# A 75-residue minibinder on an antibiotic biosynthesis monooxygenase

The target is an antibiotic biosynthesis monooxygenase; the sequence shown may be one domain of it.

Target sequence: MIARVWRGITHKDTADAYLTFLNNVALPGLAGKAGQRGGWVLRRYQGEHAEFVVLTLWESMDAIRAWVGGDPQQAVYTAEEAQYLLDQEGLVRHYETVGAVAPPAGQGT

Starting design of the binder: QSIFELIREKAKRMNEAQKKDFFDALQEPLRAFGVVKQILREMGDTGSEEYRRYRRELRALEREILDIIREAPTR

Everything below, structures and outcomes alike, is computed: the complexes are predicted, and each effect is judged from the predicted binding interface rather than measured.

## Helix 2 beside Y77

The first variant carries R31->Y, in the binder's helix 2. The binder with this replacement should bind the target much less avidly than the template, meaning the best design so far, which here is the starting design. The template therefore stays unchanged. In it, R31 only grazes the target's Q74 and Y77. The tyrosine has no reliably predicted placement, so its own contacts cannot be read. A plausible reason is that a bulky aromatic ring fits poorly where a flexible, charged chain had been lying at the edge.

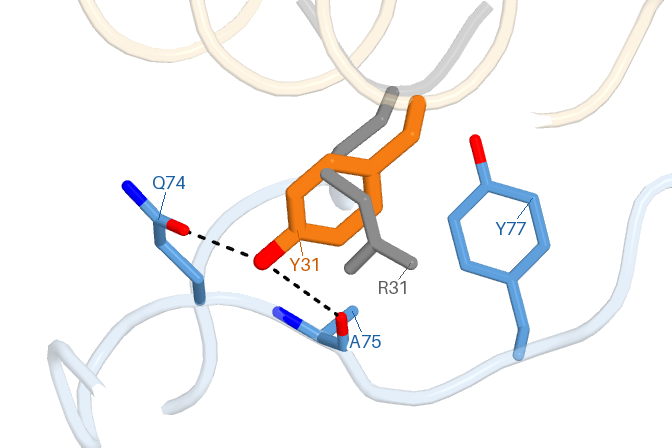
Close-up of R31->Y with the target's Q74, A75 and Y77; the old side chain is gray, the new one orange and the target's residues blue. Dashes in these pictures mark polar contacts in a single prediction; the text counts only contacts that most of the models share.

## Helix 1 over A82, Q83 and the L85 to D87 stretch

Flag on F4->K, near the start of the binder's helix 1: possible affinity loss, and a large one by prediction. The template is kept. Its F4 lies against the target's A82, L85, L86 and D87, a mostly nonpolar patch with one acid at its edge. The lysine is not placed with confidence. The likely problem is that a charged, non-aromatic chain is a poor substitute for a ring against alanine and leucines, even with D87 close by.

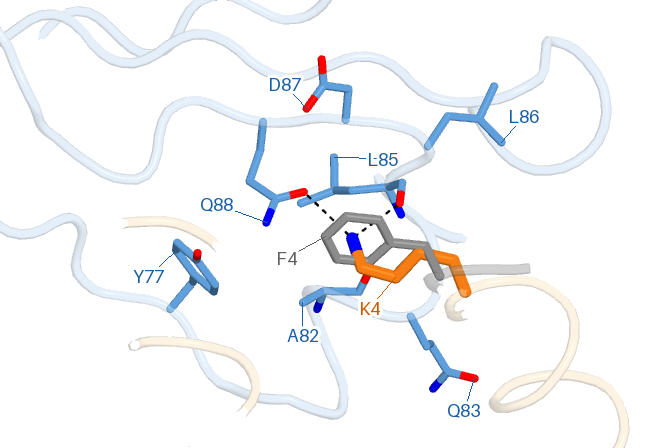
Close-up of F4->K with the target's Y77, A82, Q83, L85, L86, D87 and Q88.

One turn further along helix 1, the next variant has R8->H. Relative to the template, this replacement makes the binder a far poorer predicted binder of the target, and it is not carried forward. R8 packs against the target's Q83, whereas the histidine's position is too uncertain to interpret. Histidine is shorter than arginine and mostly uncharged at neutral pH, so the loss of a full positive charge may matter here, although the contacts show no acidic partner for it.

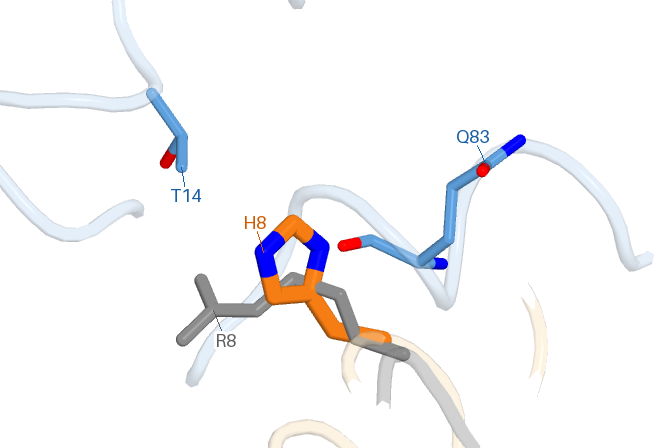
Close-up of R8->H with the target's T14 and Q83.

Two replacements come together in the next variant: F4->L in helix 1 and L30->D in helix 2. The pair is likely, relative to the template, strongly detrimental to binding the target, so the template remains in place. There, F4 covers A82, L85, L86 and D87, while L30 rests on the target's Y77 and A79. Neither new side chain has a dependable predicted position. An acidic group facing Y77 and A79 looks costly, since L30's contacts there are largely nonpolar, but the two changes are never separated and the blame cannot be divided.

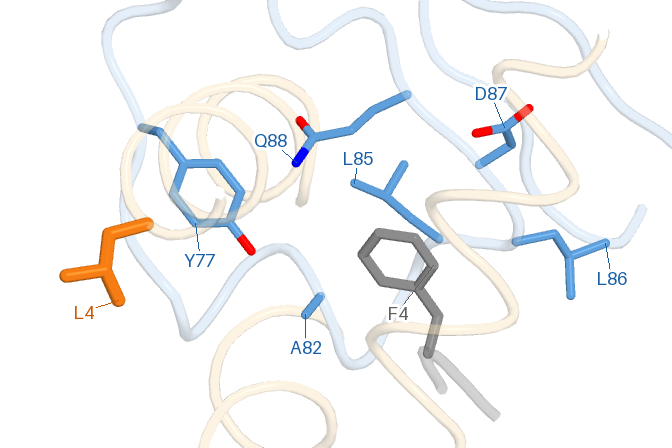
Close-up of F4->L, laid onto the earlier design's pose, with the target's Y77, A82, L85, L86, D87 and Q88.

The next variant also holds two replacements, both in helix 1: F4->H and A11->V. The combination is worth a look, because it improves predicted binding to the target, and it becomes the new template. H4 still packs on A82, L85 and L86; it gives up F4's contact with D87 and gains a hydrogen bond to the target's Q88. Histidine is both aromatic and polar, which may let it serve the nonpolar patch and Q88 at once. V11 grazes Q83 just as A11 did. Nearby, I7 moves its packing from A82 to Q83, and E5 no longer packs on L86. H4 shows the clearer change in contacts, yet the gain belongs to the pair, because neither replacement is tested alone.

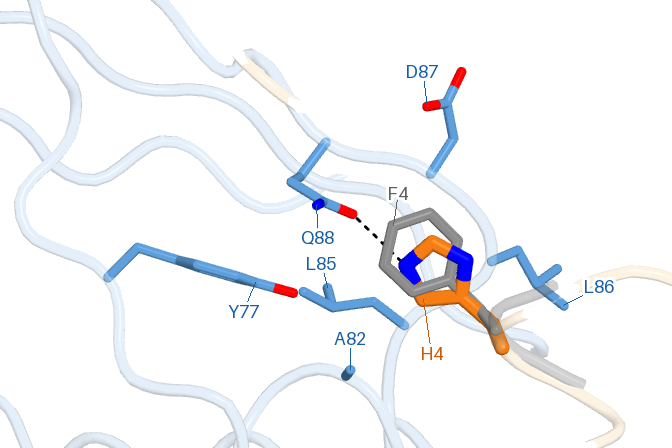
Close-up of F4->H with the target's Y77, A82, L85, L86, D87 and Q88.

R8 changes again in the following variant, this time as R8->M. In silico, this replacement should lower affinity for the target by a wide margin, and the template does not change. The methionine still packs on Q83, so the direct contact survives. The disturbance shows up next door: H4 loses its packing on A82 and L85 and its hydrogen bond to Q88, and instead hydrogen-bonds to the backbone of A82 and packs on Y84. F23, in helix 2, picks up a contact with Q83. Methionine is long but uncharged, so the result again fits a need for arginine's charge, as an inference only.

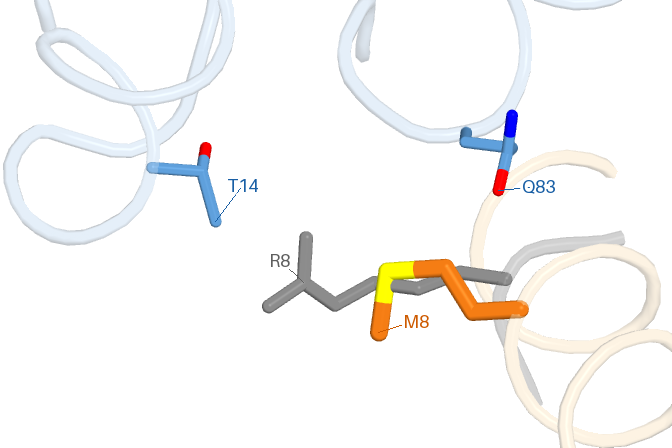
Close-up of R8->M with the target's T14 and Q83.

## Q74 and L91, Q83, and the binder's N-terminus

Further along helix 2, the next variant carries V35->A. The binder with this replacement should bind the target less avidly than the template, a plain predicted loss rather than a large one. It is set aside. V35 sits between the target's Q74 and L91. The smaller alanine keeps L91 but no longer reaches Q74, which is probably a matter of lost side-chain bulk.

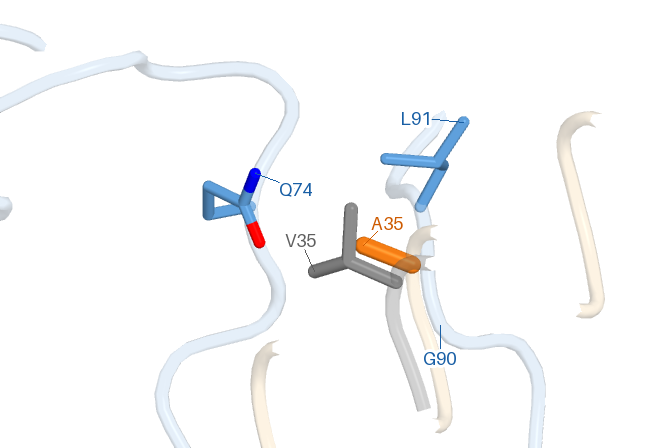
Close-up of V35->A with the target's Q74, G90 and L91.

Flag on R8->W, at the helix 1 position facing Q83: possible affinity loss, again predicted to be large. The template stands. R8 packs on Q83, while the tryptophan has no trustworthy placement. Histidine, methionine and tryptophan differ widely in size and shape, but all lack arginine's permanent positive charge, and that shared feature is the simplest explanation for three similar results.

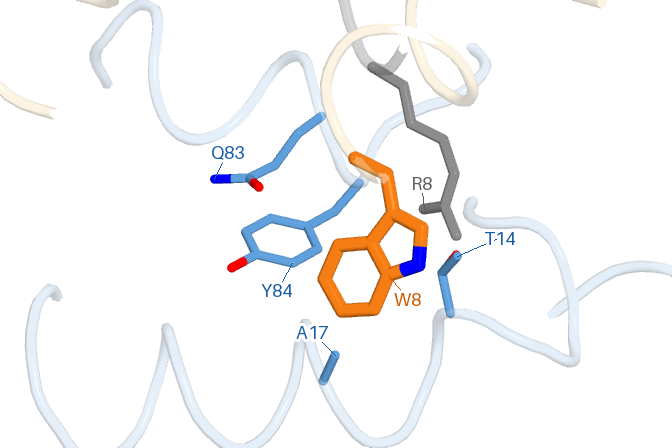
Close-up of R8->W with the target's T14, A17, Q83 and Y84.

The next variant has S2->N, in the loop ahead of helix 1. Relative to the template, this replacement makes the binder a better predicted binder of the target, and it is carried forward. S2 makes no steady contact with the target. N2 packs on L86 and its side chain hydrogen-bonds to that residue's backbone, while E5 returns to packing on L86. The longer amide side chain probably reaches a polar backbone group that serine does not.

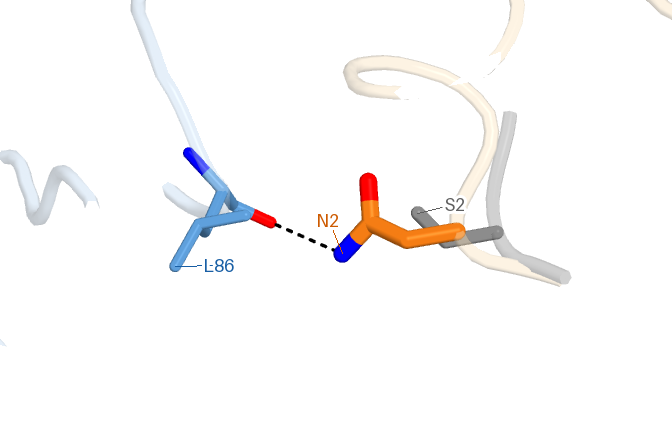
Close-up of S2->N with the target's L86.

V35 is replaced once more, now as V35->F. This is likely, relative to the template, detrimental to binding the target, to a plain degree, so the template is retained. The contacts do not explain the result: the phenylalanine packs on Q74 and L91 just as valine does, and the neighboring Q38 even gains a contact with G90. With alanine also predicted to be worse, a medium-sized side chain appears to suit this spot, and the ring may simply be too bulky.

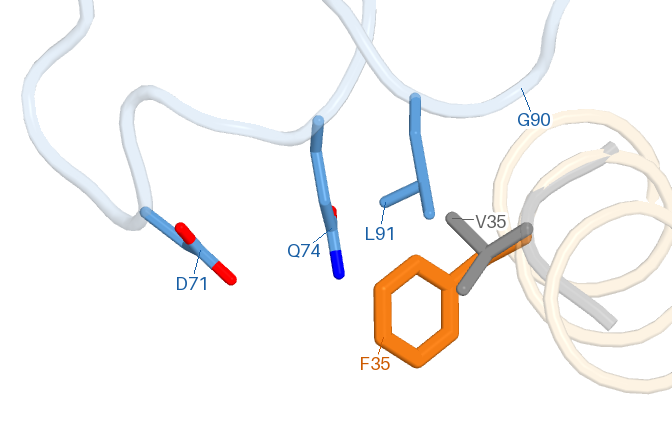
Close-up of V35->F with the target's D71, Q74, G90 and L91.

## The charged stretch of helix 2, and helix 1 by L86

The next variant pairs K37->R with Q38->R, side by side in helix 2. It is worth a look, because it sharply impairs predicted binding to the target; the template carries on without it. K37 forms a salt bridge with the target's D87, and Q38 packs on E89 and L91. Neither arginine is positioned with confidence. Because K37->R preserves the positive charge, loss of charge cannot be the reason. The extra charge at position 38 may be unwelcome, but the pair does not isolate it.

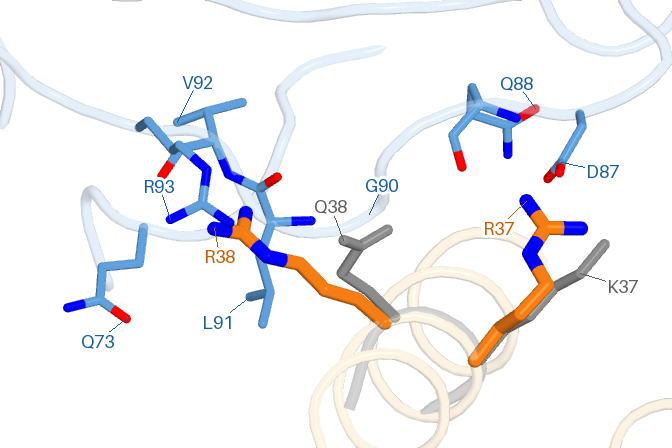
Close-up of Q38->R and K37->R, laid onto the earlier design's pose, with the target's Q73, D87, Q88, G90, L91, V92 and R93.

At the other end of the binder, the next variant combines N2->E in the loop with I7->H in helix 1. In silico, the two together should lower affinity for the target considerably, and N2 and I7 both stay in the template. N2 holds the backbone of L86 and packs on its side chain, and I7 packs on Q83. The replacements have no clear predicted contacts of their own. Glutamate swaps a neutral amide for a negative charge, which may not suit the place N2 occupies, but I7->H could equally be responsible.

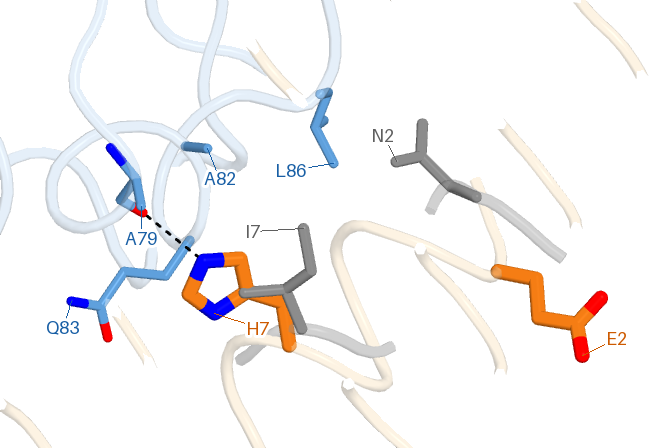
Close-up of I7->H and N2->E with the target's A79, A82, Q83 and L86.

Back in helix 2, the next variant has K37->N. The binder with this replacement should bind the target less avidly than the template, by a plain predicted margin, and the lysine is kept. N37 only brushes D87, and the salt bridge is gone. Elsewhere, R41 gains a hydrogen bond to the backbone of Q88, while N2 loses its packing on L86. A short, neutral asparagine cannot pair with D87 by charge, which probably outweighs the contact gained by R41.

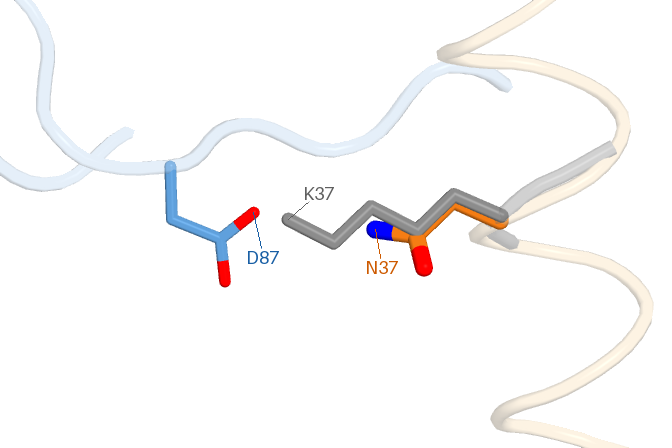
Close-up of K37->N with the target's D87.

The next variant changes K37->L and E42->A, both in helix 2. Flag on the pair: possible affinity loss, and a large one by prediction. The template is unaltered. In it, K37 pairs with D87, and E42 forms a salt bridge with the target's R93. L37 barely meets D87, A42 has no steady contact with the target, and N2 again stops packing on L86. Two charge pairs vanish together, a reasonable cause for the size of the drop, although the share owed to E42->A stays unknown.

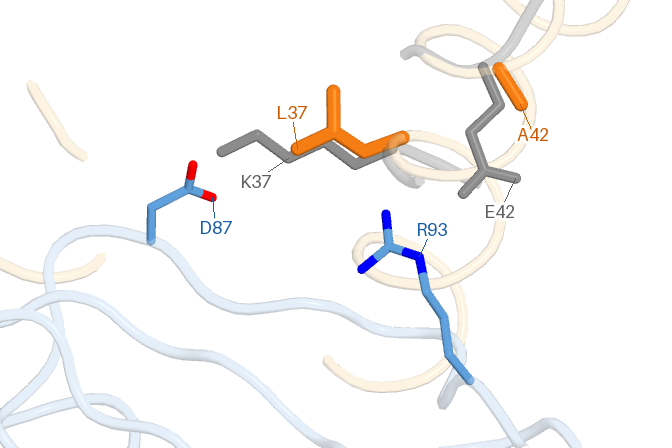
Close-up of K37->L and E42->A with the target's D87 and R93.

## Helix 2 between Y77 and Q88, helix 3, and the A79 to E80 edge

In the middle of helix 2, the next variant carries G34->L. Relative to the template, this replacement makes the binder a better predicted binder of the target, and it becomes the new template. G34 scarcely meets Y77 and G90, whereas L34 packs on Q88. Around it, the backbones of Q27 and R31 each form a hydrogen bond to Y77, and R31 now packs on Y77 as well. Some contacts are given up: N2 with L86, R8 with T14, and L30 with A79. The simplest inference is that leucine supplies contact surface where glycine has no side chain to offer.

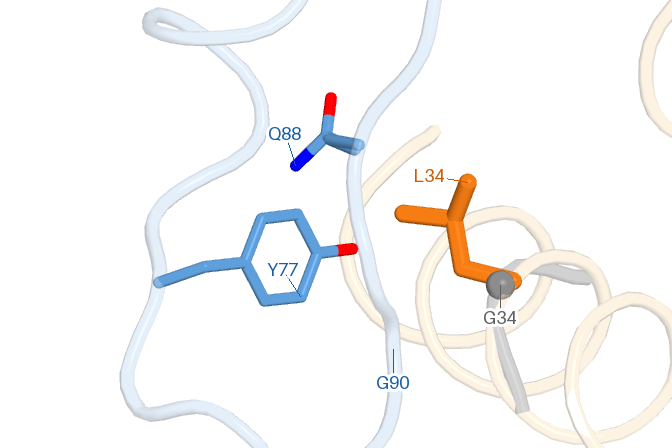
Close-up of G34->L with the target's Y77, Q88 and G90.

The next variant moves to helix 3, with E49->P and E50->A. The pair is likely, relative to the template, neutral for binding the target, and the template is left as it is. None of the four side chains, old or new, makes a steady contact with the target, which fits the lack of a predicted effect. What the proline does to the helix itself is not something these contacts reveal.

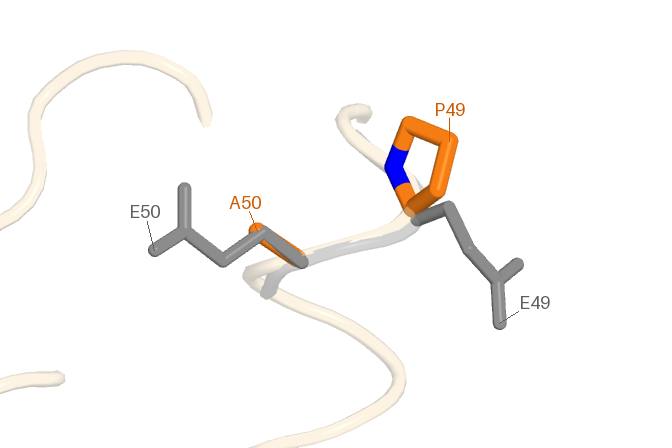
Close-up of E49->P and E50->A; no target residue is close enough to be drawn.

In the first half of helix 2, the next variant has F23->R. It is worth a look, because it severely impairs predicted binding to the target, and F23 is retained. F23 packs on the target's A79 and E80. The arginine has no steady contact at all, and the whole predicted pose shifts. Q27 loses its hydrogen bonds to Y77, those from its backbone and from its side chain alike, and R31 loses its backbone hydrogen bond to the same residue. Replacing a large nonpolar ring with a charged chain probably removes an anchor, even though E80 might have been expected to welcome the charge.

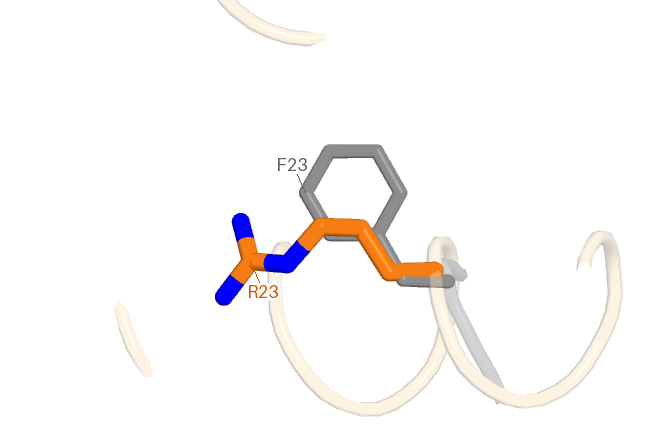
Close-up of F23->R, with the old binder laid onto the new pose; no target residue is close enough to be drawn.

## The best design

The template that arose with G34->L is the overall best. It differs from the starting design by S2->N, F4->H, A11->V and G34->L, and it is predicted to bind far better than that design.

Final design of the binder: QNIHELIREKVKRMNEAQKKDFFDALQEPLRAFLVVKQILREMGDTGSEEYRRYRRELRALEREILDIIREAPTR

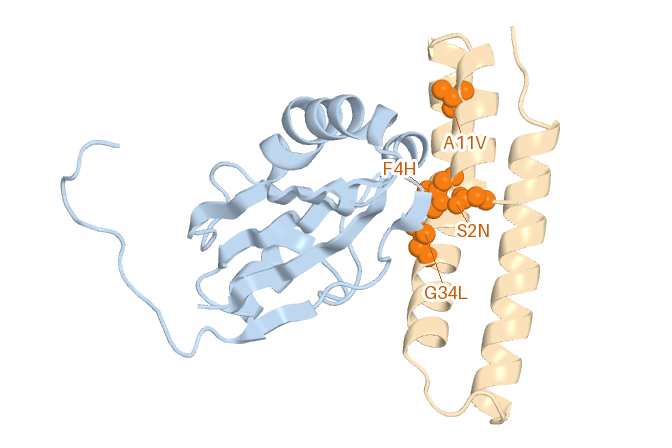
The whole final complex, with the target pale blue, the binder pale orange and the side chains that differ from the start shown as orange spheres.

## What this target wants from a binder

The predictions favor two helices that divide the site between them. On helix 1, position 4 should be aromatic with some polarity, to cover A82, L85 and L86 and reach Q88; histidine does this, though its gain arrived together with A11->V. Position 8 should stay arginine, since three uncharged or mostly uncharged substitutes all look much worse. Ahead of the helix, asparagine at position 2 suits the backbone of L86.

On helix 2, position 23 calls for a large nonpolar ring against A79 and E80, and position 34 for leucine rather than glycine. Position 35 favors valine over both a smaller and a larger side chain. Position 31 is better as arginine than as tyrosine. Position 37 should be lysine, paired with D87: losing the charge is predicted to hurt, and arginine is seen only in a poor pair. R41, which also pairs with D87, is never varied.

The advice is softer for L30, I7, Q38 and E42, whose replacements were predicted to be harmful only in company. Keeping them is the cautious choice. What to avoid is clearer: charge in place of the rings at positions 4 and 23, and loss of the positive charge at positions 8 and 37. Positions 49 and 50, away from the target, offer little to gain at the interface.